# Learning the F27 face of a MutS-like domain: an antibody study guide

F27 is an aromatic ring on a strand of the target, with greasy V24, C58 and P62 also at the site and charged E29, R52 and R98 around it. A binder here must satisfy both characters at once.

The target is the DNA mismatch repair protein MutS-like N-terminal domain-containing protein from Chitinophagaceae. The binder is an antibody Fv. Its residues are marked VH or VL, and each chain is numbered sequentially. All structures and outcomes here are computed estimates of interface quality; no experiment backs them.

Target sequence: MSELLKQYKAIKEKYMDAILLFRVGDFYESFDEDAKTVSRCAGIILNDAKRRHAIQYCASLPANTLDTVLRKLVNAGYRVAICEQLEDPKSTKGLARRGVTGLLKPS

Starting design: VH: EVQLVESGGGLVKPGGSLRLSCAASGYSIVIYFAHWVRQAPGKGLEWIGYIFANLDYAHYNEKFKTRFTISVDKAKNSAYLQMNSLRAEDTAVYYCTRLLLVIYGFDYWGQGTLVTVSS VL: DIQMTQSPSSLSASVGDRVTITCRASEDIDDLLAWYQQKPGKVPKLLIYDADSLDTGVPSRFSGTGSGTDYTLTISSLQPEDVATYFCQQFYSSPYTFGQGTKLEIK

In silico complex, binder last:
């Protein structure tokens, strides 16, 4: 499993009750059950990852389309956690630290 | 079997236009990001841009943004590269390729189509 | 734009040699790096994605390592069929730039 996907899994464990939109470069990614929900609610094509890195499904969106997708998910009644790539001047591993910077709840 | 087949290359004069086609088979083109990459003869590779058919969204290398347009025809399972105001430095083999996620890279490439821009 | 600098630009080695090719990014690319092989007269072929994962059907003598800005492609025991130009590419931020290539020849 890639270091990036290990980071995803670790963060997702803390947000099992939310759809996790995980920042990777210029994109937000969602995986497996979250990807199915994103696909159904926001009309993003659900991709078969063919179990690459222990992932069965994915849904990917360019980062600048986030607001549109986010509105659709929250309006459908889902909690959504937005995971961003954080600047960390102390990082020595080359993999950027990520953290959830937004948690949106239906009201 | 996954295949990407480019066509539409040829000889064109400076200032001219050309439309390249990329026909996908073995998968639906809307599932992946369709990308264009070029390689000048004896040179390296240069990324041009992509189209995300799901949201009808194209994104470009700024170098090409004003002259090149990427589009998709879902019914023909094809992507297109419209090139305008061509210059001699645009002479290259043009490849289409696909991307699922940025972590997976470009896993299938077409055979390429040669564009020659010359007087 | 993120510049990708490969080293060396060309090299010659004998069958059985360990070959190392490096790729340096002008900024941290979060392991979002792929390696491609282009044999003479052929199209590029994916070797390694996500810095260290082998694509399907790639011989195990190929490996990728690195993080942050410094990445390495290694051929543990050079074979005659490995004569090619090798390219790295970053997927962290558009434009998704390639290294200038490394031409590998057999002595």
């Amino acid at each position: 499993m890639s270091e990036l996907l290990k980071q995803y899994k670790a963060i997702k464990e803390k947000y099992m009750d939310a759809i996790l939109l995980f920042r990777v470069g210029d994109f937000y990614e969602s995986f497996d059950e979250d990807a199915k929900t994103v696909s159904r609610c926001a009309g993003i094509i659900l991709n078969d990852a063919k179990r690459r890195h222990a992932i069965q499904y994915c849904a990917s969106l360019p980062a600048n389309t986030l607001d549109t997708v986010l509105r659709k998910l929250v309006n459908a009644g889902y909690r959504v956690a937005i995971c961003e790539q954080l600047e960390d001047p102390k990082s020595t591993k080359g993999l950027a630290r990520r953290g959830v910077t937004g948690l949106l709840k239906p009201s | 079997e996954v295949q990407l087949v480019e066509s539409g290359g040829g000889l064109v004069k400076p200032g001219g236009s050309l439309r390249l086609s990329c026909a996908a088979s073995g998968y639906s083109i809307v599932i992946y990001f369709a990308h264009w990459v070029r390689q000048a003869p004896g040179k390296g590779l240069e990324w041009i841009g992509y189209i995300f058919a799901n949201l009808d969204y194209a994104h470009y290398n700024e170098k090409f943004k004003t002259r090149f347009t990427i589009s998709v025809d879902k019914a023909k399972n094809s992507a297109y590269l419209q090139m305008n105001s061509l210059r001699a430095e645009d002479t290259a083999v043009y490849y289409c390729t696909r991307l699922l996620l940025v972590i997976y890279g470009f896993d299938y490439w077409g055979q390429g189509t040669l564009v020659t821009v010359s007087s | 734009d993120i510049q990708m600098t490969q080293s060396p630009s060309s090299l010659s080695a004998s069958v059985g040699d360990r070959v190392t090719i490096t790729c340096r990014a002008s900024e941290d690319i979060d392991d979002l790096l792929a390696w491609y092989q282009q044999k003479p007269g052929k199209v590029p072929k994916l070797l390694i994605y996500d810095a260290d994962s082998l694509d399907t059907g790639v011989p195990s003598r190929f490996s990728g390592t690195g993080s942050g800005t410094d990445y390495t492609l290694t051929i543990s025991s050079l074979q005659p069929e490995d004569v090619a130009t090798y390219f790295c590419q970053q997927f962290y931020s558009s434009p998704y730039t390639f290294g200038q290539g490394t031409k590998l020849e057999i002595k």

In the starting model, VH F33, Y50 and V102 pack on target F27, and VH F52 and Y57 reach target P62. VH I31 sits by target I45 and N47. VL D30 forms a salt bridge with target R98. Each variant below is compared with the incumbent, the best design so far.

## F33I + Y57L (VH) + Y92D (VL)

The F33I + Y57L (VH) + Y92D (VL) variant and the incumbent bind the target about equally. True or false?

Prediction: False; the variant is expected to bind far worse, so the incumbent stays. VH F33 packs on target F27, S60 and P62, but I33 keeps only F27. VH Y57 loses its H-bond to target N64, and L57 holds just P62. VL Y92 gives up an H-bond to target Q85, leaving D92 with slight contact. Losing aromatic rings that also offer polar groups is a likely cost, though the edits are not separated.

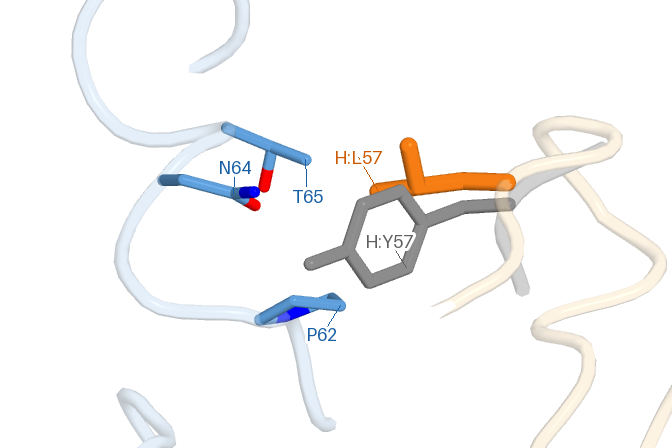
VH Y57L beside target P62, N64 and T65, with the old side chain gray, the new one orange and the target's residues blue. Here and below, any dashes link polar atoms that lie close in one sampled model; a bond that most other predictions lack is treated as absent in the text.

## N54M + L100E (VH) + Y96E (VL)

Should N54M + L100E (VH) + Y96E (VL) go into the affinity-maturation round?

Prediction: No; it seems to undermine binding badly, and the incumbent is kept. VH M54 still packs on target I45 and adds I44. VH L100, however, leaves target N47 and C58, and E100 only grazes D48. VL Y96 loses its H-bond to target D26, and E96 finds no lasting partner. The whole pose moves, and VH I31 loses its hold on N47. One plausible reason is that a charged E100 poorly replaces a greasy side chain.

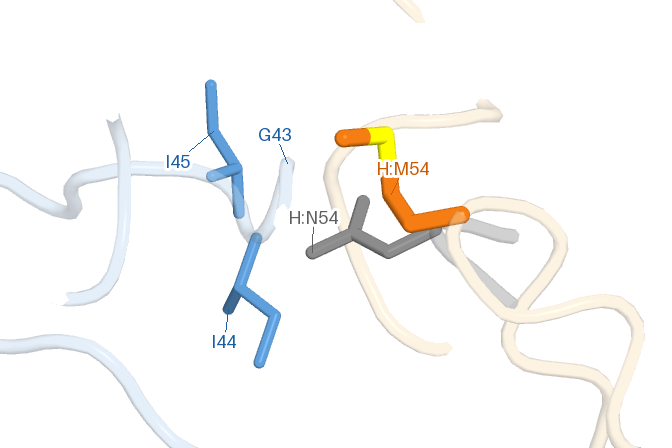
VH N54M beside target G43, I44 and I45.

## L55K + L100Y (VH) + Y92R (VL)

Consider L55K + L100Y (VH) + Y92R (VL). Does it raise, lower, or preserve binding to the target?

Prediction: Lowers it, so the incumbent holds. VH L55 packs on target I44 and T65; K55 instead makes an H-bond to the backbone of A42. VH Y100 keeps target N47 and C58 and adds A49. VL R92 loses the Q85 H-bond and touches its surroundings only lightly. K55 also lies near target K72, and this like-charge pairing may contribute to the drop.

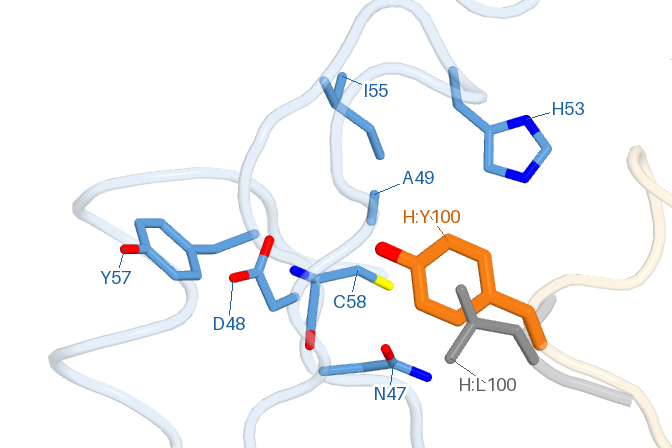
VH L100Y beside target N47, D48, A49, H53, I55, Y57 and C58.

## I31Y (VH) + L32K + Y92K (VL)

Does the I31Y (VH) + L32K + Y92K (VL) variant bind the target more tightly than the incumbent does?

Prediction: No, far less tightly; the incumbent remains. Before the edits, VH I31 packs on target I45 and N47 and its backbone H-bonds to N47. VL L32 packs on target V24, and VL Y92 engages G25 and Q85. The model offers no trustworthy placement for the variant, so its new contacts are unknown. Lysine's charge is probably a poor match for greasy V24, but that is only one of three edits.

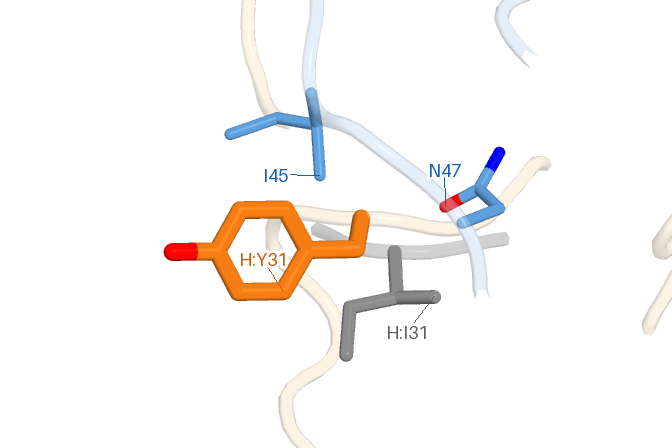
VH I31Y beside target I45 and N47, with the variant laid onto the earlier design's pose.

## N54W + Y104Q (VH) + D30L (VL)

Relative to the incumbent, is the N54W + Y104Q (VH) + D30L (VL) variant a tighter or a looser binder of the target?

Prediction: Much looser, and the incumbent is unchanged. VH N54 packs on target I45. VH Y104 packs on target R52 and H53 and H-bonds to R52's backbone. VL D30 bridges to target R98 and H-bonds to the backbone of A96. Again the variant cannot be placed reliably. Leucine carries no charge, so D30L presumably gives up the R98 salt bridge.

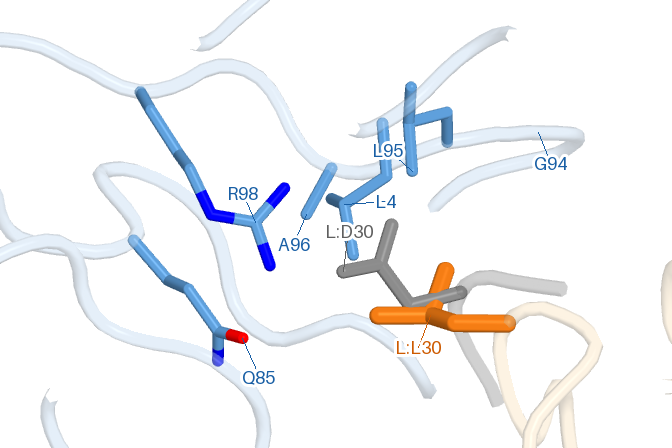
VL D30L beside target L4, Q85, G94, L95, A96 and R98.

## I31D + V102L (VH)

Does I31D + V102L (VH) impair binding of this binder to the target?

Prediction: Yes, binding is expected to be severely impaired, and the incumbent stays. The edits replace VH I31, which sits on target I45 and N47, and VH V102, which packs on V24 and F27. With no dependable model of the variant, the contacts cannot explain the size of the loss or divide it between the edits.

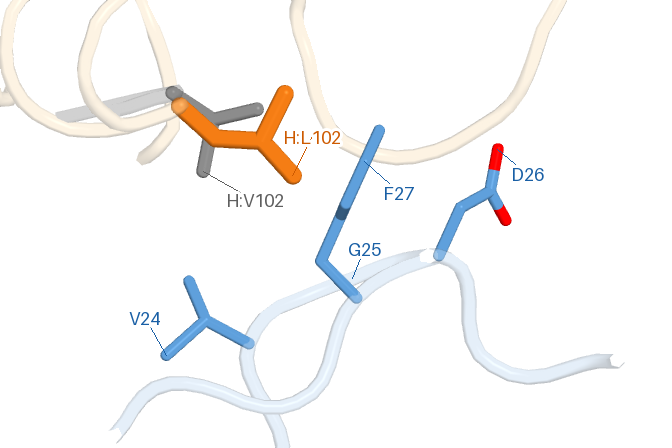
VH V102L beside target V24, G25, D26 and F27.

## Y57L + L101F (VH)

The Y57L + L101F (VH) variant and the incumbent bind the target about equally. True or false?

Prediction: False; the variant is expected to bind far worse, so nothing is carried forward. VH Y57 packs on target P62 and N64 and H-bonds to N64, while VH L101 packs on target E29 and C58. The variant's pose is too uncertain to read. Leucine has no polar group for N64, a likely part of the loss; the bulkier F101 may matter too.

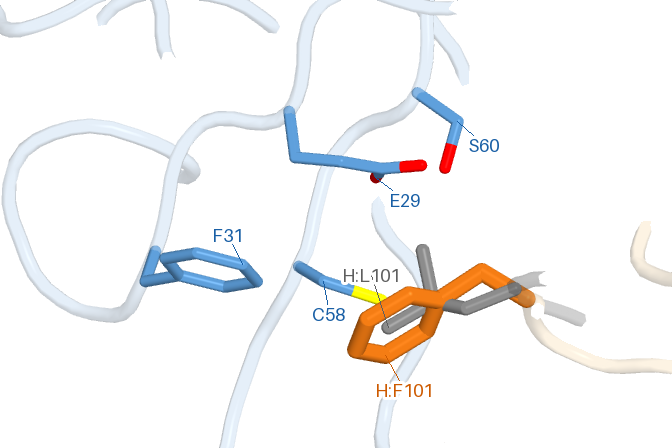
VH L101F beside target E29, F31, C58 and S60.

## F52R (VH) + D31G (VL)

Should F52R (VH) + D31G (VL) go into the affinity-maturation round?

Prediction: No; it seems to undermine binding strongly, and the incumbent is retained. VH F52 packs on target L61 and P62, whereas VL D31 only brushes L95. No clear pose emerges for the variant. Swapping an aromatic ring for a charged arginine beside L61 and P62 is the likelier problem, though D31G is not tested alone.

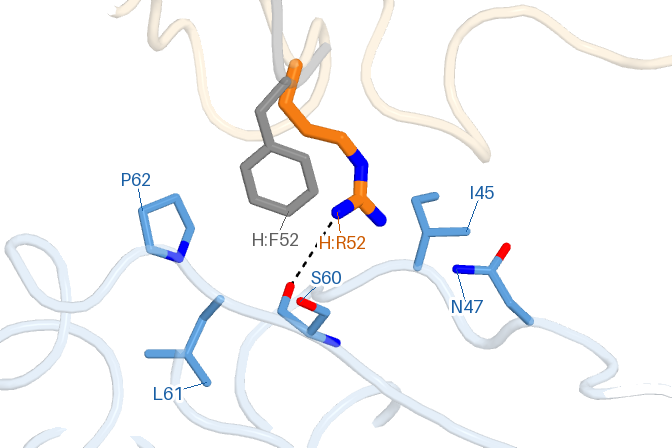
VH F52R beside target I45, N47, S60, L61 and P62.

## V30I + I31E (VH)

Consider V30I + I31E (VH). Does it raise, lower, or preserve binding to the target?

Prediction: Raises it; this variant becomes the incumbent. VH V30 has only slight contact with target I45, while I30 packs firmly on it. VH E31 still packs on I45, and its backbone keeps the H-bond to target N47. The extra greasy bulk of I30 against I45 may help, but the two edits arrive together.

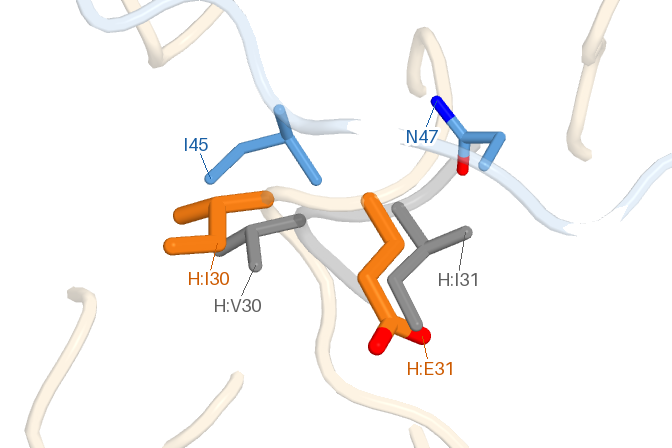
VH V30I and I31E beside target I45 and N47.

## L99R + V102P (VH) + D55E (VL)

Does the L99R + V102P (VH) + D55E (VL) variant bind the target more tightly than the incumbent does?

Prediction: No, less tightly, so the incumbent keeps its place. VL E55 gains a salt bridge with target R51. VH P102 trades target V24 for E29 while keeping F27, and VH R99 merely grazes F27. Nearby, VH E31 loses its backbone H-bond to N47, L100 leaves C58 and L101 leaves E29. These lost contacts may outweigh the new salt bridge.

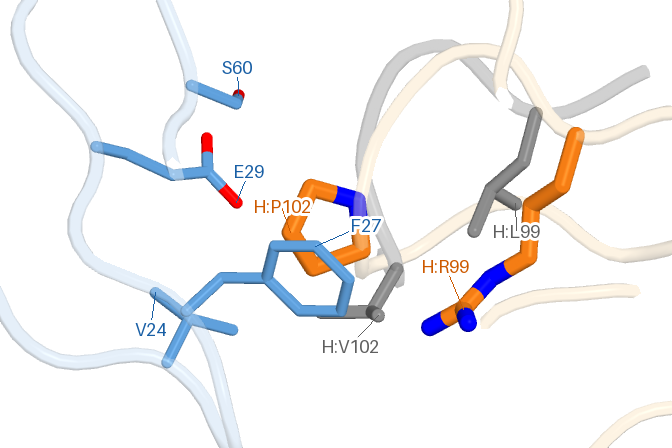
VH L99R and V102P beside target V24, F27, E29 and S60.

## Y32E (VH) + D50Q + S93R (VL)

Relative to the incumbent, is the Y32E (VH) + D50Q + S93R (VL) variant a tighter or a looser binder of the target?

Prediction: Much looser; the incumbent is not replaced. VH E32 packs on target I45, where Y32 had only a light touch on N47. VL Q50 keeps the H-bond to target S2 but loses H53. VL position 93 stays marginal, near D26. VH E31 loses its backbone H-bond to N47, and VH L55 leaves I44. These changes look too small to explain so large a drop.

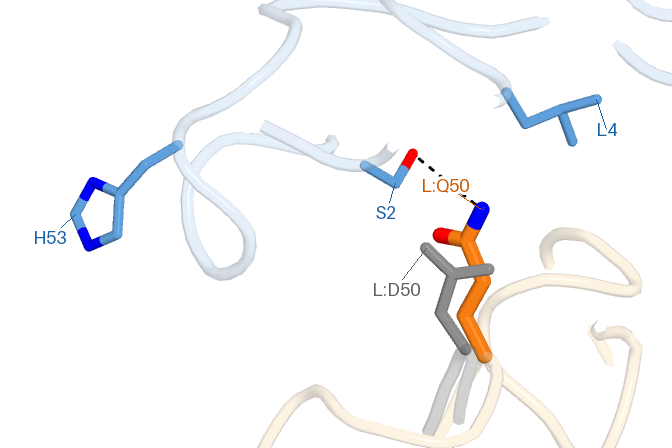
VL D50Q beside target S2, L4 and H53.

## L101P + V102P + Y104H (VH)

Does L101P + V102P + Y104H (VH) impair binding of this binder to the target?

Prediction: No, it is expected to improve binding, and the variant becomes the incumbent. VH L101 had packed on target E29, F31 and C58; P101 packs on S60, and its backbone H-bonds to N47. VH P102 moves from V24 and F27 to A49 and C58. VH Y104 had engaged R52, but H104 packs on V24 and E29 and H-bonds to E29. Histidine's polar ring may suit acidic E29, though no edit is isolated.

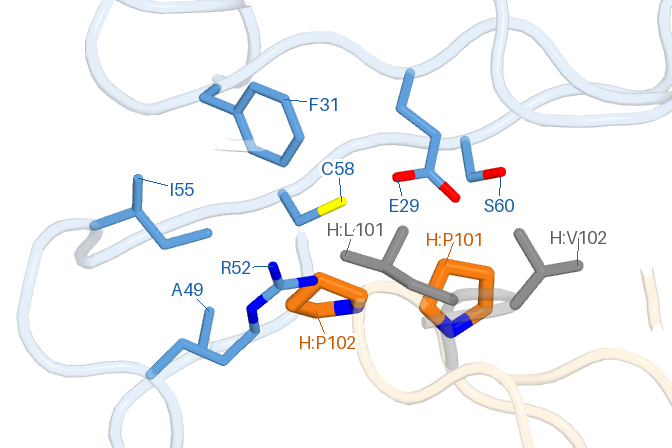
VH L101P and V102P beside target E29, F31, A49, R52, I55, C58 and S60.

## F52Y + P102I (VH) + S94M (VL)

The F52Y + P102I (VH) + S94M (VL) variant and the incumbent bind the target about equally. True or false?

Prediction: False; the variant is expected to bind worse, so the incumbent stands. VH I102 gains target F31, R52 and I55, and VL M94 adds packing on D26 and F27 while keeping its backbone H-bond to D26. VH F52, however, had packed on target I44, L61 and P62; Y52 turns to I45 and H-bonds to its backbone. Losing that greasy packing may be the cost, despite the gains elsewhere.

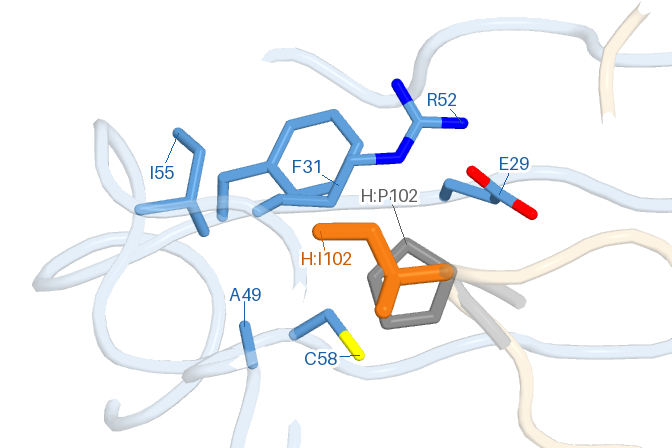
VH P102I beside target E29, F31, A49, R52, I55 and C58.

## F33Y + F52W (VH) + Y92R (VL)

Should F33Y + F52W (VH) + Y92R (VL) go into the affinity-maturation round?

Prediction: Yes; it seems to boost binding, and it is the new incumbent. VH Y33 keeps target F27 and P62 and adds H-bonds to S60, including its backbone. VH W52 retains I44 and P62 but loses L61. VL R92 gives up the Q85 H-bond and touches the target only lightly. Tyrosine's added polar group is a plausible source of the gain, but the edits are not tested apart.

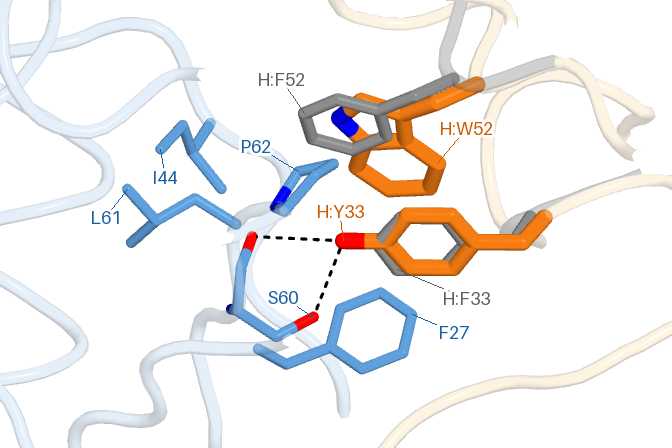
VH F33Y and F52W beside target F27, I44, S60, L61 and P62.

## Y33S + I103L + H104Q (VH)

Consider Y33S + I103L + H104Q (VH). Does it raise, lower, or preserve binding to the target?

Prediction: Lowers it sharply, and the incumbent stays. VH S33 has no lasting contact where Y33 had met target F27, S60 and P62. VH L103 moves from R51 and R52 to V24 and F27. VH Q104 leaves V24 and E29 for R52, and the pose shifts. Serine is probably too small to replace tyrosine here, although the other edits may share the blame.

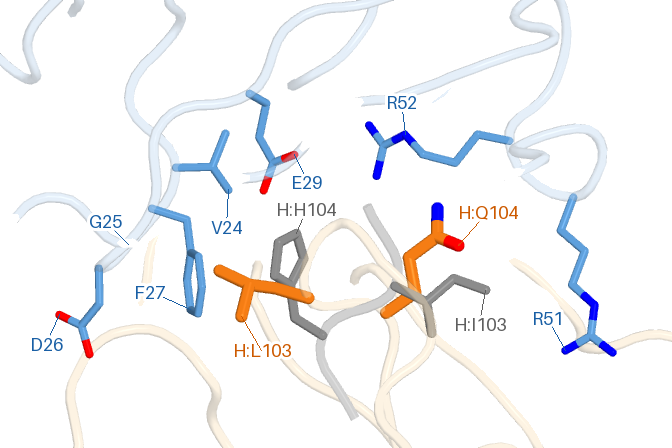
VH I103L and H104Q beside target V24, G25, D26, F27, E29, R51 and R52.

## E31H (VH) + D30G + S94N (VL)

Does the E31H (VH) + D30G + S94N (VL) variant bind the target more tightly than the incumbent does?

Prediction: No, less tightly; the incumbent is kept. VH H31 actually gains, packing on target I45 and H-bonding to N47. VL N94 keeps the backbone H-bond to D26. VL D30, though, loses its salt bridge with R98 and its H-bond to A96's backbone, and G30 only skims L95 and A96. The missing negative charge is the likeliest cost.

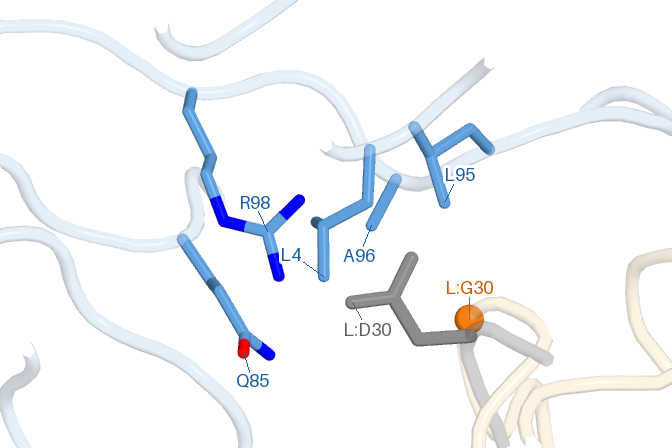
VL D30G beside target L4, Q85, L95, A96 and R98.

## Y50I + N54V + H59Q (VH)

Relative to the incumbent, is the Y50I + N54V + H59Q (VH) variant a tighter or a looser binder of the target?

Prediction: Looser, so the incumbent is unchanged. VH N54 had H-bonded to the backbone of target G43 and I45 and packed on I44; V54 just grazes I45. VH I50 loses P62, and Y57 nearby loses its packing on N64 and T65. VH position 59 matters little by contact. Valine's side chain cannot form H-bonds, which probably explains part of the loss.

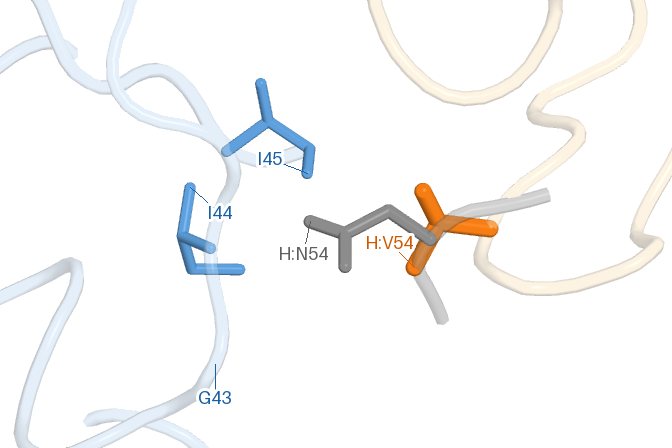
VH N54V beside target G43, I44 and I45.

## The final design

The best design is the incumbent from F33Y + F52W (VH) + Y92R (VL), which also carries V30I, I31E, L101P, V102P and Y104H in VH. It is predicted to bind far better than the starting design, with a confidently modelled interface.

Final design: VH: EVQLVESGGGLVKPGGSLRLSCAASGYSIIEYYAHWVRQAPGKGLEWIGYIWANLDYAHYNEKFKTRFTISVDKAKNSAYLQMNSLRAEDTAVYYCTRLLPPIHGFDYWGQGTLVTVSS VL: DIQMTQSPSSLSASVGDRVTITCRASEDIDDLLAWYQQKPGKVPKLLIYDADSLDTGVPSRFSGTGSGTDYTLTISSLQPEDVATYFCQQFRSSPYTFGQGTKLEIK

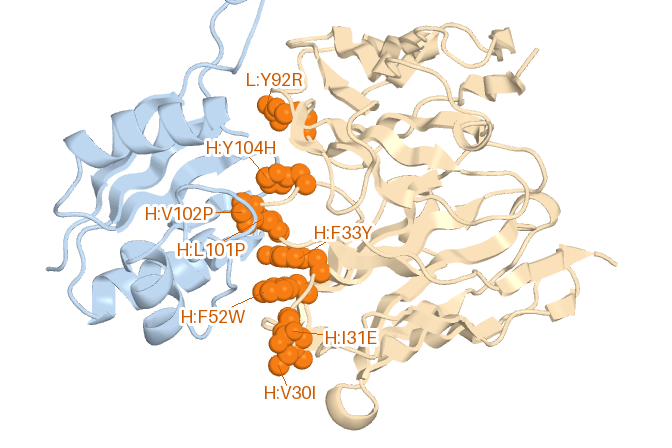
The whole final complex, with the target pale blue, the binder pale orange and the side chains that differ from the start as orange spheres.

## What this target wants from a binder

The predictions favor aromatic side chains in VH over target F27 and P62. At VH 33, tyrosine adds H-bonds to S60, while isoleucine and serine appear only in much weaker variants. At VH 52, tryptophan sits in the best design; arginine and tyrosine appear in weaker ones. VH Y57 is best kept, since leucine comes with a large loss both times.

Polar anchors matter too. VH N54 should stay: methionine, tryptophan and valine all accompany losses. VL D30 should keep its negative charge for R98, as both leucine and glycine accompany losses. VH H104 suits E29 in the model, and glutamine fares poorly at that position.

Some lessons remain open. VH P102 appears in both a weaker and a stronger variant, so its value seems to depend on its neighbors. VL R92 does the same while making little contact. VH E31 is carried in the best design, yet aspartate there accompanies a large loss.

The predictions advise against placing charge where greasy side chains pack, as with VH L100E, VH F52R or VL L32K, and against a lysine at VH 55 near target K72. Because most edits were tested in company, these are leads to test singly, not settled rules.